The starting design was a 71-residue minibinder of three helices, modelled against a C40 family peptidase from Nibrella, possibly one domain of a larger protein. Its first helix lay along the target, and the other two added contacts at one side. Every structure and binding verdict here came from computation, and none from experiment.

Target sequence: MSASVQAKPTTPHVTKFAHKYVSVRYVWGGSTPRGFDCSGFTKYCFQRFGIRLPRASWEQGKMGTPVKKEKARPGDLIFFRGKINKGSQIQHVGIITDVDRGRIRFIHSITNKGVRYDWLSVSYYQKRMLGIRRVLKV

Starting design: MTERELLDMQFALDEARNEVIARLRAAGRPEPAEHEEYTRALMASEGPVIEIQKRYVREDLALVAELEAAQ

In silico complex, binder last:
Amino acid sequence: MSASVQAKPTTPHVTKFAHKYVSVRYVWGGSTPRGFDCSGFTKYCFQRFGIRLPRASWEQGKMGTPVKKEKARPGDLIFFRGKINKGSQIQHVGIITDVDRGRIRFIHSITNKGVRYDWLSVSYYQKRMLGIRRVLKV
Amino acid sequence: MTERELLDMQFALDEARNEVIARLRAAGRPEPAEHEEYTRALMASEGPVIEIQKRYVREDLALVAELEAAQ
Repeated sequence: MSASVQAKPTTPHVTKFAHKYVSVRYVWGGSTPRGFDCSGFTKYCFQRFGIRLPRASWEQGKMGTPVKKEKARPGDLIFFRGKINKGSQIQHVGIITDVDRGRIRFIHSITNKGVRYDWLSVSYYQKRMLGIRRVLKV
Repeated sequence: MTERELLDMQFALDEARNEVIARLRAAGRPEPAEHEEYTRALMASEGPVIEIQKRYVREDLALVAELEAAQ
């Protein structure tokens, strides 16, 4: 008799989980399905998979291992600076959901729209991207 | 409001949240609890929610300033 099959959470499972919350509103300081801010959303999603992210986006930017854009995968965290002229501190975070022939899509909570998908190729995000972090081991 | 203006507002809200958290930690204070009253006001709103969000941003920043001044 072979050894028992081990079930492991995978990166695709966190992105499927995050999809459930599309259109949930943005709420200042929110970290539950009643409403999320950007880092509250990522924290909530990863908590389900045993990853305890810290509350602030700049703290989350120190978690896991850095990932080059070319090696990005679904489930990686993607980080953005604020206004161009206010330095390079992390101010926003999302979850990469799709990488297709170099195109990166992410899900995140933003004001006025709530949880939604956006493309990194959009100039606003492209100019503000600071880095990618992998917090899942497998 | 333009898409650019909406995105700038979003990043400003995120920046303000990070500022509140950083200042509370520097003062040795816990992160703010979930705003139950604010959440209820937001859920009951029929109009644009951004003005409600701005109100609570201002309230949190004012609270932090008061705590710092009490040092």

Along the first helix, the binder's F11 sat among the target's F80, H92, Y124 and Y125. The binder's D14 hydrogen-bonded to the target's Y26 and H92, its R17 formed a salt bridge with the target's D37, and its N18 hydrogen-bonded to the target's S57 and Q91. Side chains from all three helices gathered around the target's W28. Each trial edited the best design so far, called the template.

The first trial combined E34L and L42K. The binder's E34, in a loop, grazed the target's T32 and R34, while its L42, in the second helix, rested on the target's V27 and made a backbone hydrogen bond to the target's R25. The pair was predicted to be severely damaging. The variant could not be placed reliably on the target, so contacts offered no explanation, although a lysine near the target's arginines may have been repelled.

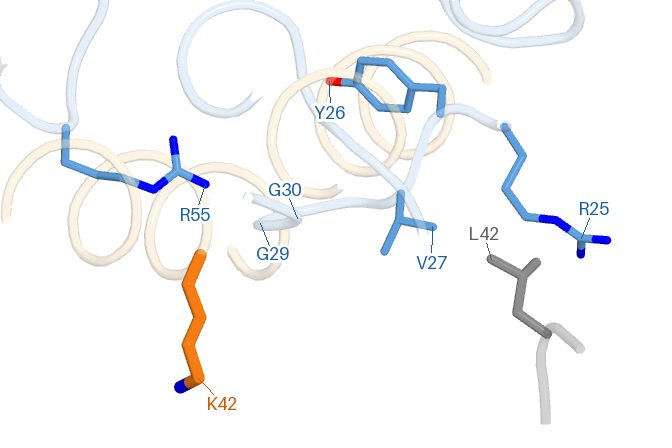
L42K, with the variant laid onto the earlier pose near the target's R25, Y26 and V27; old side chains are gray, new ones orange and target residues blue. Here and below, any dashes link polar atoms that lie close in one sampled model; some don't hold up in repeat predictions, and the text doesn't count them.

The second trial made D14N and R17E in the first helix, where the aspartate bonded to the target's Y26 and H92 and the arginine paired with the target's D37. The calculation strongly disfavored the variant and again found no trustworthy placement. A glutamate facing D37 would turn attraction into repulsion, but the trial could not apportion blame between the edits.

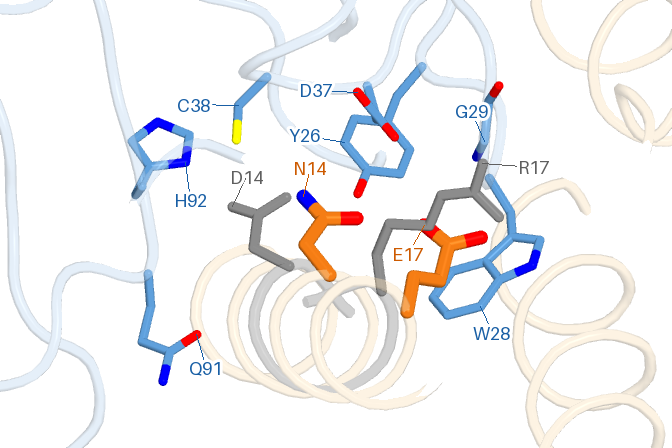
D14N and R17E, with the variant laid onto the earlier pose near the target's Y26, D37, C38 and H92.

The third trial, I50L, changed a residue of the third helix that had no lasting contact with the target. The modelled interaction got much stronger, and the variant became the template. The leucine made no lasting contact either. Elsewhere, the binder's D8 gained a salt bridge with the target's K83 and its L7 reached the target's Y125, while its D14 lost the bond to the target's Y26. The effect was presumably indirect, perhaps a change in helix packing that reseated the binder.

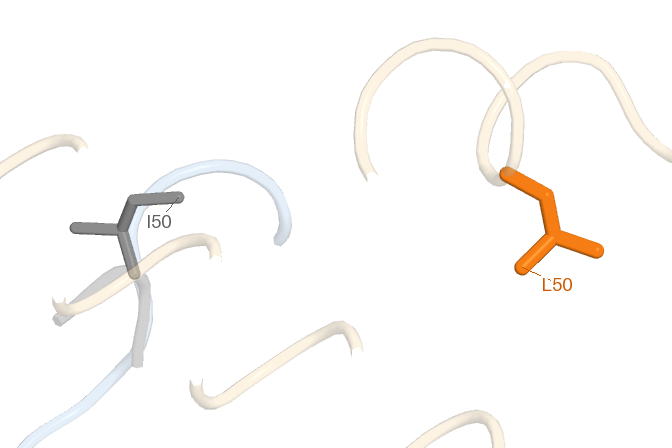
I50L, with the old binder laid onto the new pose and no target residue close enough to be drawn.

In the fourth trial, T39I replaced a second-helix threonine that brushed the target's W28. The edit was expected to hurt and was dropped. The isoleucine found no stable partner, and the binder's A12 lost contact with the target's K83, small changes that did not clearly explain the result.

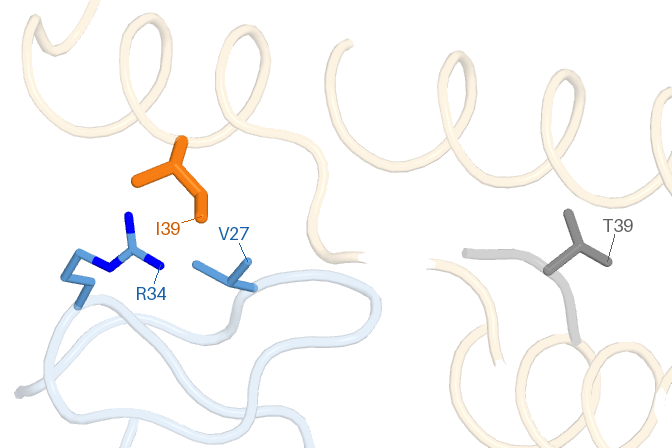
T39I, with the old binder laid onto the new pose near the target's V27 and R34.

The fifth trial paired E15K with L67H. The binder's E15 hydrogen-bonded to the backbone of the target's K83, I84 and N85, whereas its L67, in the third helix, only skimmed the target's N112. Together the edits were computed to be highly unfavorable. The histidine met the target's R25, but the lysine held on to nothing. A carboxylate can accept hydrogen bonds from a loop's backbone amides and a lysine cannot, which probably accounted for part of the loss.

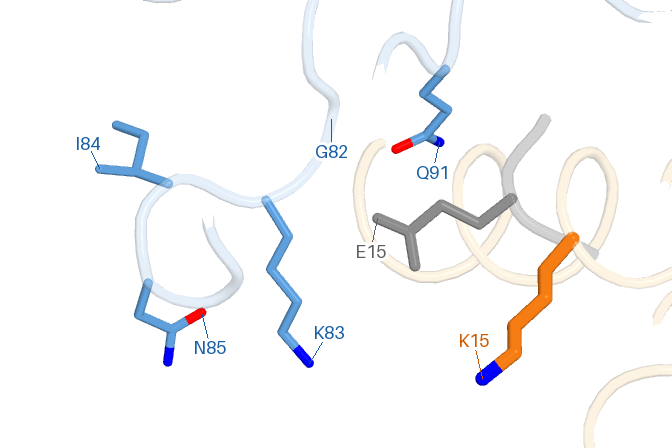
E15K beside the target's G82 to N85 loop and Q91.

The sixth trial introduced D60Y in the third helix, where the aspartate hydrogen-bonded to the target's T111. This was predicted to be advantageous and was carried forward with I50L. The tyrosine lay against the target's Y26 and W28 and hydrogen-bonded to the backbone of W28. It probably suited this aromatic patch by covering it with a ring while still offering a polar tip.

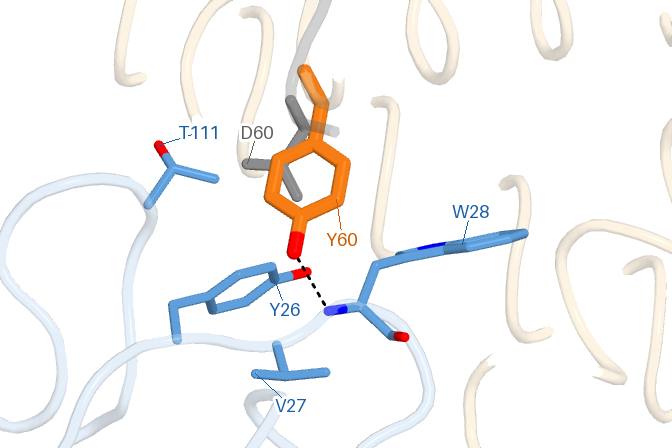
D60Y among the target's Y26, V27, W28 and T111.

The seventh trial, N18Q, lengthened a first-helix side chain that hydrogen-bonded to the target's S57 and Q91 and leaned on its W58. The modelled interaction got weaker. The glutamine kept the bonds to S57 and reached the backbone of the target's I90, but lost the bond to Q91. The shorter amide seemed better spaced to bridge S57 and Q91.

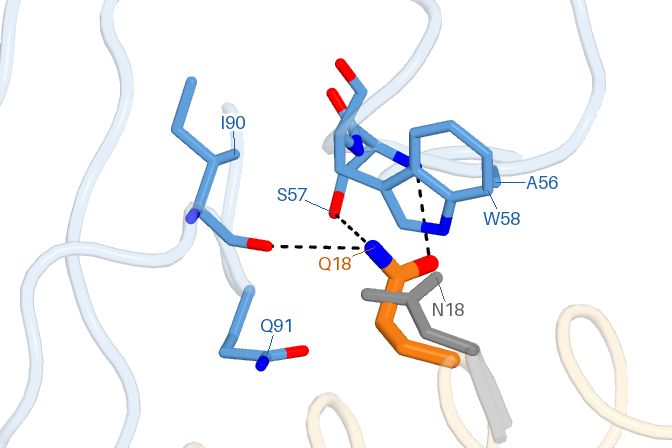
N18Q near the target's S57, W58, I90 and Q91.

In the eighth trial, L42I altered a leucine that by then rested on the target's W28. The swap was predicted to be tolerated, with no real gain, so the template kept its leucine. The isoleucine touched the same tryptophan, suggesting that either hydrocarbon shape could serve.

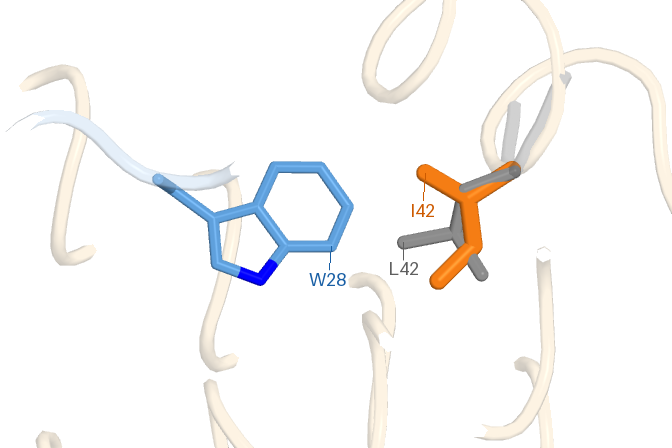
L42I next to the target's W28.

The ninth trial joined I21A and Y56I. The binder's I21, in the first helix, lay against the target's R55 and A56, and its Y56, in the third, against the target's I84. The combination was expected to hurt badly. Neither smaller residue stayed in contact, and the salt bridge from the binder's D8 to the target's K83 disappeared. Lost nonpolar coverage was a likely cause, though the share of each edit was unknown.

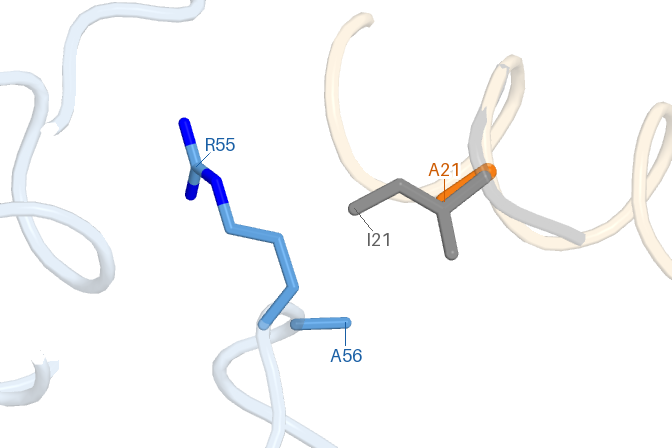
I21A facing the target's R55 and A56.

The tenth trial made F11H and E15N. The phenylalanine sat among the target's F80, G82, H92, Y124, Y125 and R128, and the glutamate held the backbone of the target's K83 to N85 loop. The modelled interaction got far weaker. The histidine hydrogen-bonded to Y124 but otherwise reached only G82, while the asparagine merely grazed the target's Q91. The binder's D8 also let go of the target's Y124. A smaller, more polar ring probably filled the aromatic pocket poorly, and a shorter, neutral side chain may have fallen short of the loop; either could have been costly.

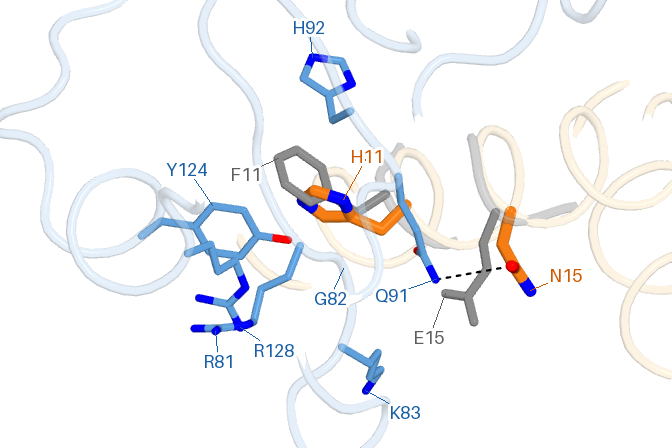
F11H and E15N near the target's G82, K83, Q91, H92 and Y124.

The eleventh trial, H35Y, enlarged a second-helix ring that touched the target's V27 and G29. The calculation was indifferent, and the edit was not kept. The tyrosine met the same residues, so its extra bulk apparently found little more to cover.

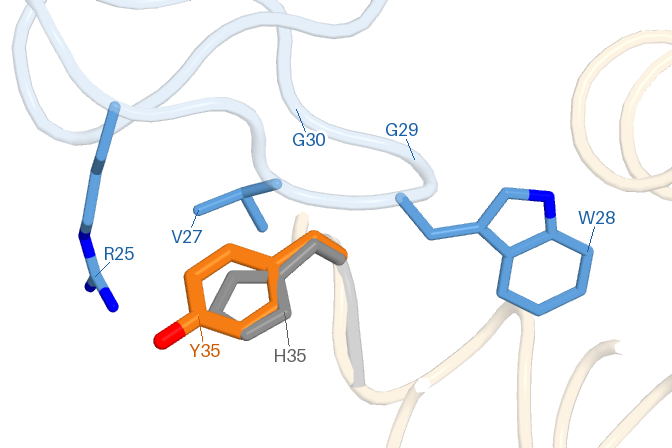
H35Y beside the target's V27, W28 and G29.

The twelfth trial returned to the asparagine bridging the target's S57 and Q91, this time with N18T. The edit was computed to be very unfavorable. The threonine still bonded to Q91 and touched the target's W58, but made no bond to S57. Glutamine had lost one side of the bridge and threonine lost the other, which suggested that both mattered.

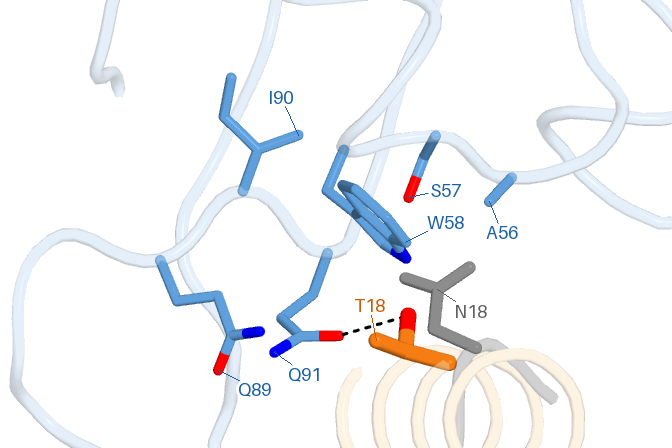
N18T near the target's S57, W58 and Q91.

The thirteenth trial combined A12Y and L42D. The binder's A12 sat against the target's K83 and I84, and its L42 against the target's W28. The pair was heavily disfavored by the calculation, which gave no dependable arrangement of the complex. The tyrosine may have crowded the loop, or the aspartate may have been ill suited to the tryptophan's face, but neither was tested alone.

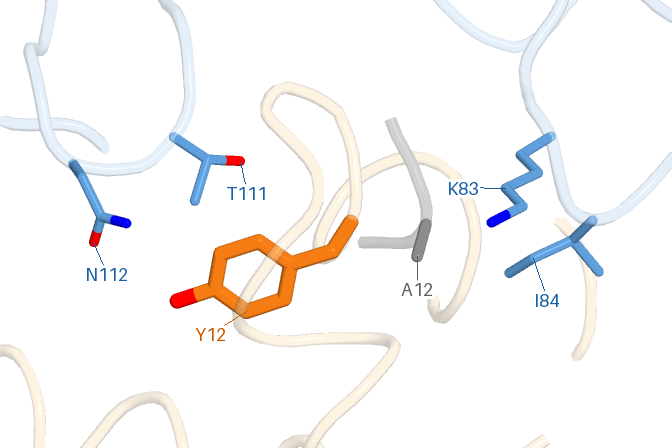
A12Y with the target's K83, I84, T111 and N112.

In the fourteenth trial, E15K was made by itself, replacing the glutamate bonded to the backbone of the target's K83, I84 and N85. It was predicted to be damaging. The lysine touched only the target's Q91, and the binder's D8 lost its salt bridge with K83. Removing the acceptor and bringing a positive charge near K83 probably loosened the hold on this loop. The penalty was milder than with L67H, although the template had changed in between.

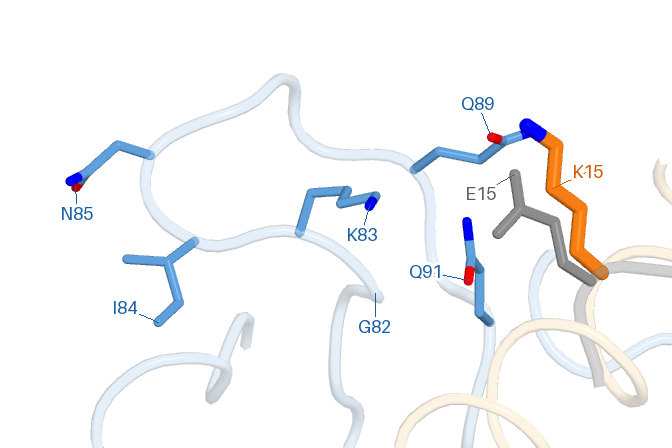
E15K near the target's K83, I84, N85 and Q91.

The fifteenth trial took D14N alone. The aspartate lay against the target's C38, Q91 and H92 and hydrogen-bonded to that histidine. The modelled interaction weakened sharply. The asparagine kept the hydrogen bond and most of the same neighbors, so the contacts did little to explain so large a drop. Because the two side chains are nearly the same shape, the negative charge was the likeliest missing ingredient.

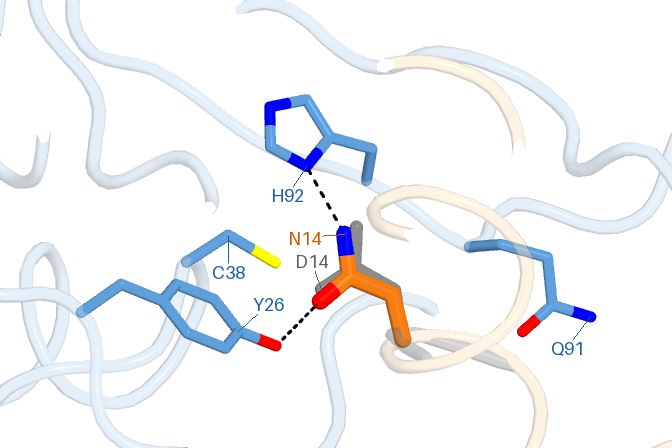
D14N among the target's Y26, C38, Q91 and H92.

The sixteenth trial made N18G and Y60F. The asparagine linked the target's S57 and Q91, and the tyrosine covered the target's Y26 and W28 while bonding to the backbone of W28. The variant was expected to suffer greatly. The glycine retained only a faint contact with the target's W58, and the phenylalanine touched the target's Y26 and T111 but left W28. Both edits removed hydrogen bonds, and glycine also tends to destabilize helices, so the value of the tyrosine hydroxyl could not be judged separately.

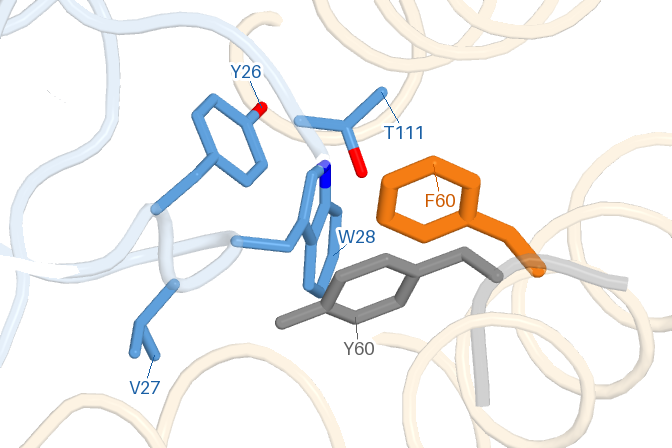
Y60F near the target's Y26, W28 and T111.

The seventeenth trial paired E34D with L42I. The loop glutamate lightly touched the target's R34, and the leucine rested on the target's W28. The calculation favored the pair, and both edits entered the template. The aspartate grazed the target's G29 and the isoleucine stayed on W28. New hydrogen bonds ran from the binder's H35 to the backbone of W28 and from its Q10 to the target's T111. Since L42I alone had made no difference, the shorter loop residue, or the two edits in concert, may have adjusted the start of the second helix.

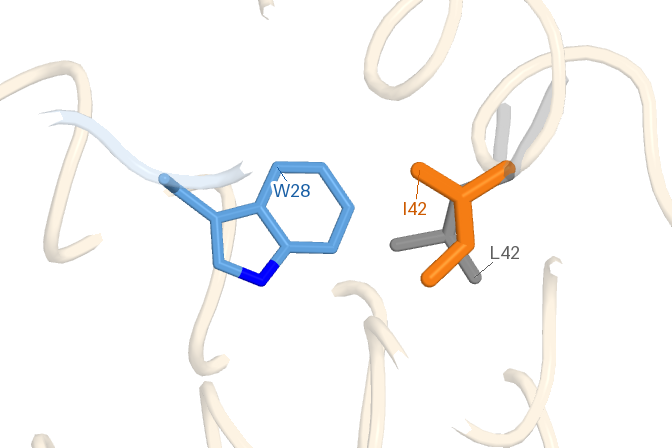
L42I against the target's W28.

The eighteenth trial applied T39I to this template, in which the threonine still only brushed the target's W28. The edit was computed to be about neutral and was not adopted. The isoleucine now settled against W28, but the binder's Q10 lost its bond to the target's T111, and the two changes may have cancelled. The same edit had been disfavored earlier, so its effect appeared to depend on its surroundings.

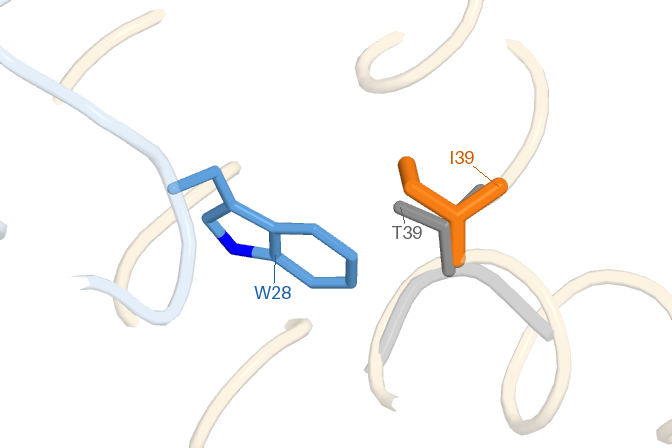
T39I beside the target's W28.

The nineteenth trial, Y56K, replaced the third-helix tyrosine lying against the target's I84. The edit was predicted to be damaging. The lysine made no persistent contact, and the salt bridge between the binder's D8 and the target's K83 was lost. Isoleucine had also failed to reach I84 from this position, suggesting that a large ring was useful for covering it.

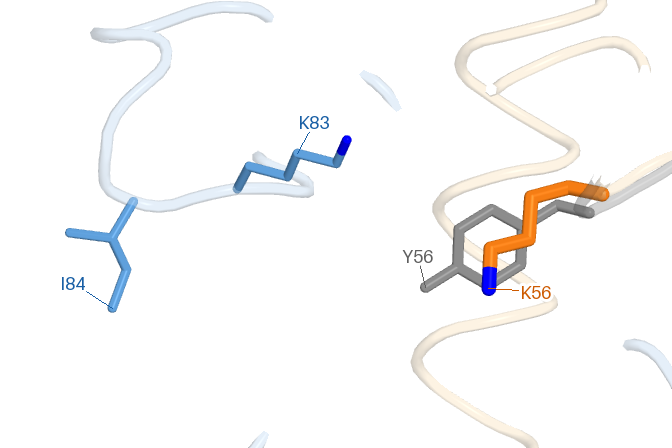
Y56K near the target's K83 and I84.

The best design overall was the template from the seventeenth trial, carrying E34D, L42I, I50L and D60Y. Its modelled interface was a confident one, and it was predicted to bind far better than the start.

Final design: MTERELLDMQFALDEARNEVIARLRAAGRPEPADHEEYTRAIMASEGPVLEIQKRYVREYLALVAELEAAQ

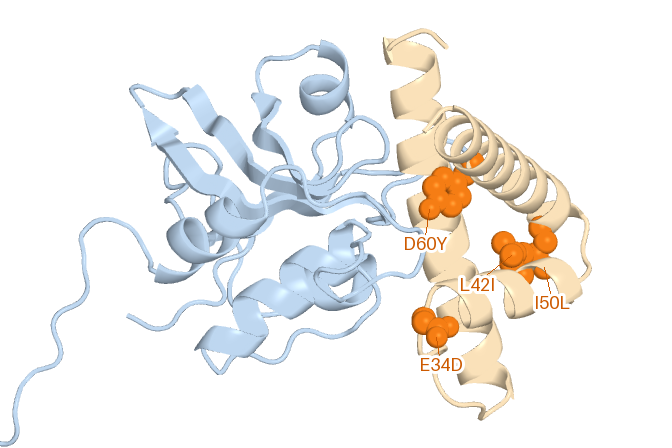
The final complex, with the target pale blue, the binder pale orange and the side chains that differ from the start as orange spheres.

For this target, the predictions favored a first helix that kept its closely matched side chains. Single edits supported a negative charge at binder position 14 beside the target's C38 and H92, a glutamate at 15 for the backbone of the target's K83 to N85 loop, and an asparagine at 18 between the target's S57 and Q91. With less certainty, since they were changed only in pairs, the predictions also favored F11 in the aromatic pocket, a small residue at 12, R17 opposite the target's D37, and I21 against the target's R55 and A56.

Around that helix, the calculation preferred tyrosine at binder position 60 for the target's Y26 and W28, tyrosine at 56 for the target's I84, and leucine or isoleucine at 42 for W28. Leucine at 50 was favored without touching the target, as was aspartate at 34 in the company of I42. The changes to avoid, by these predictions, were neutralizing position 14, lengthening or shortening the side chain at 18, placing lysine at 15 or 56 near the target's K83, and probably putting any charge at 42.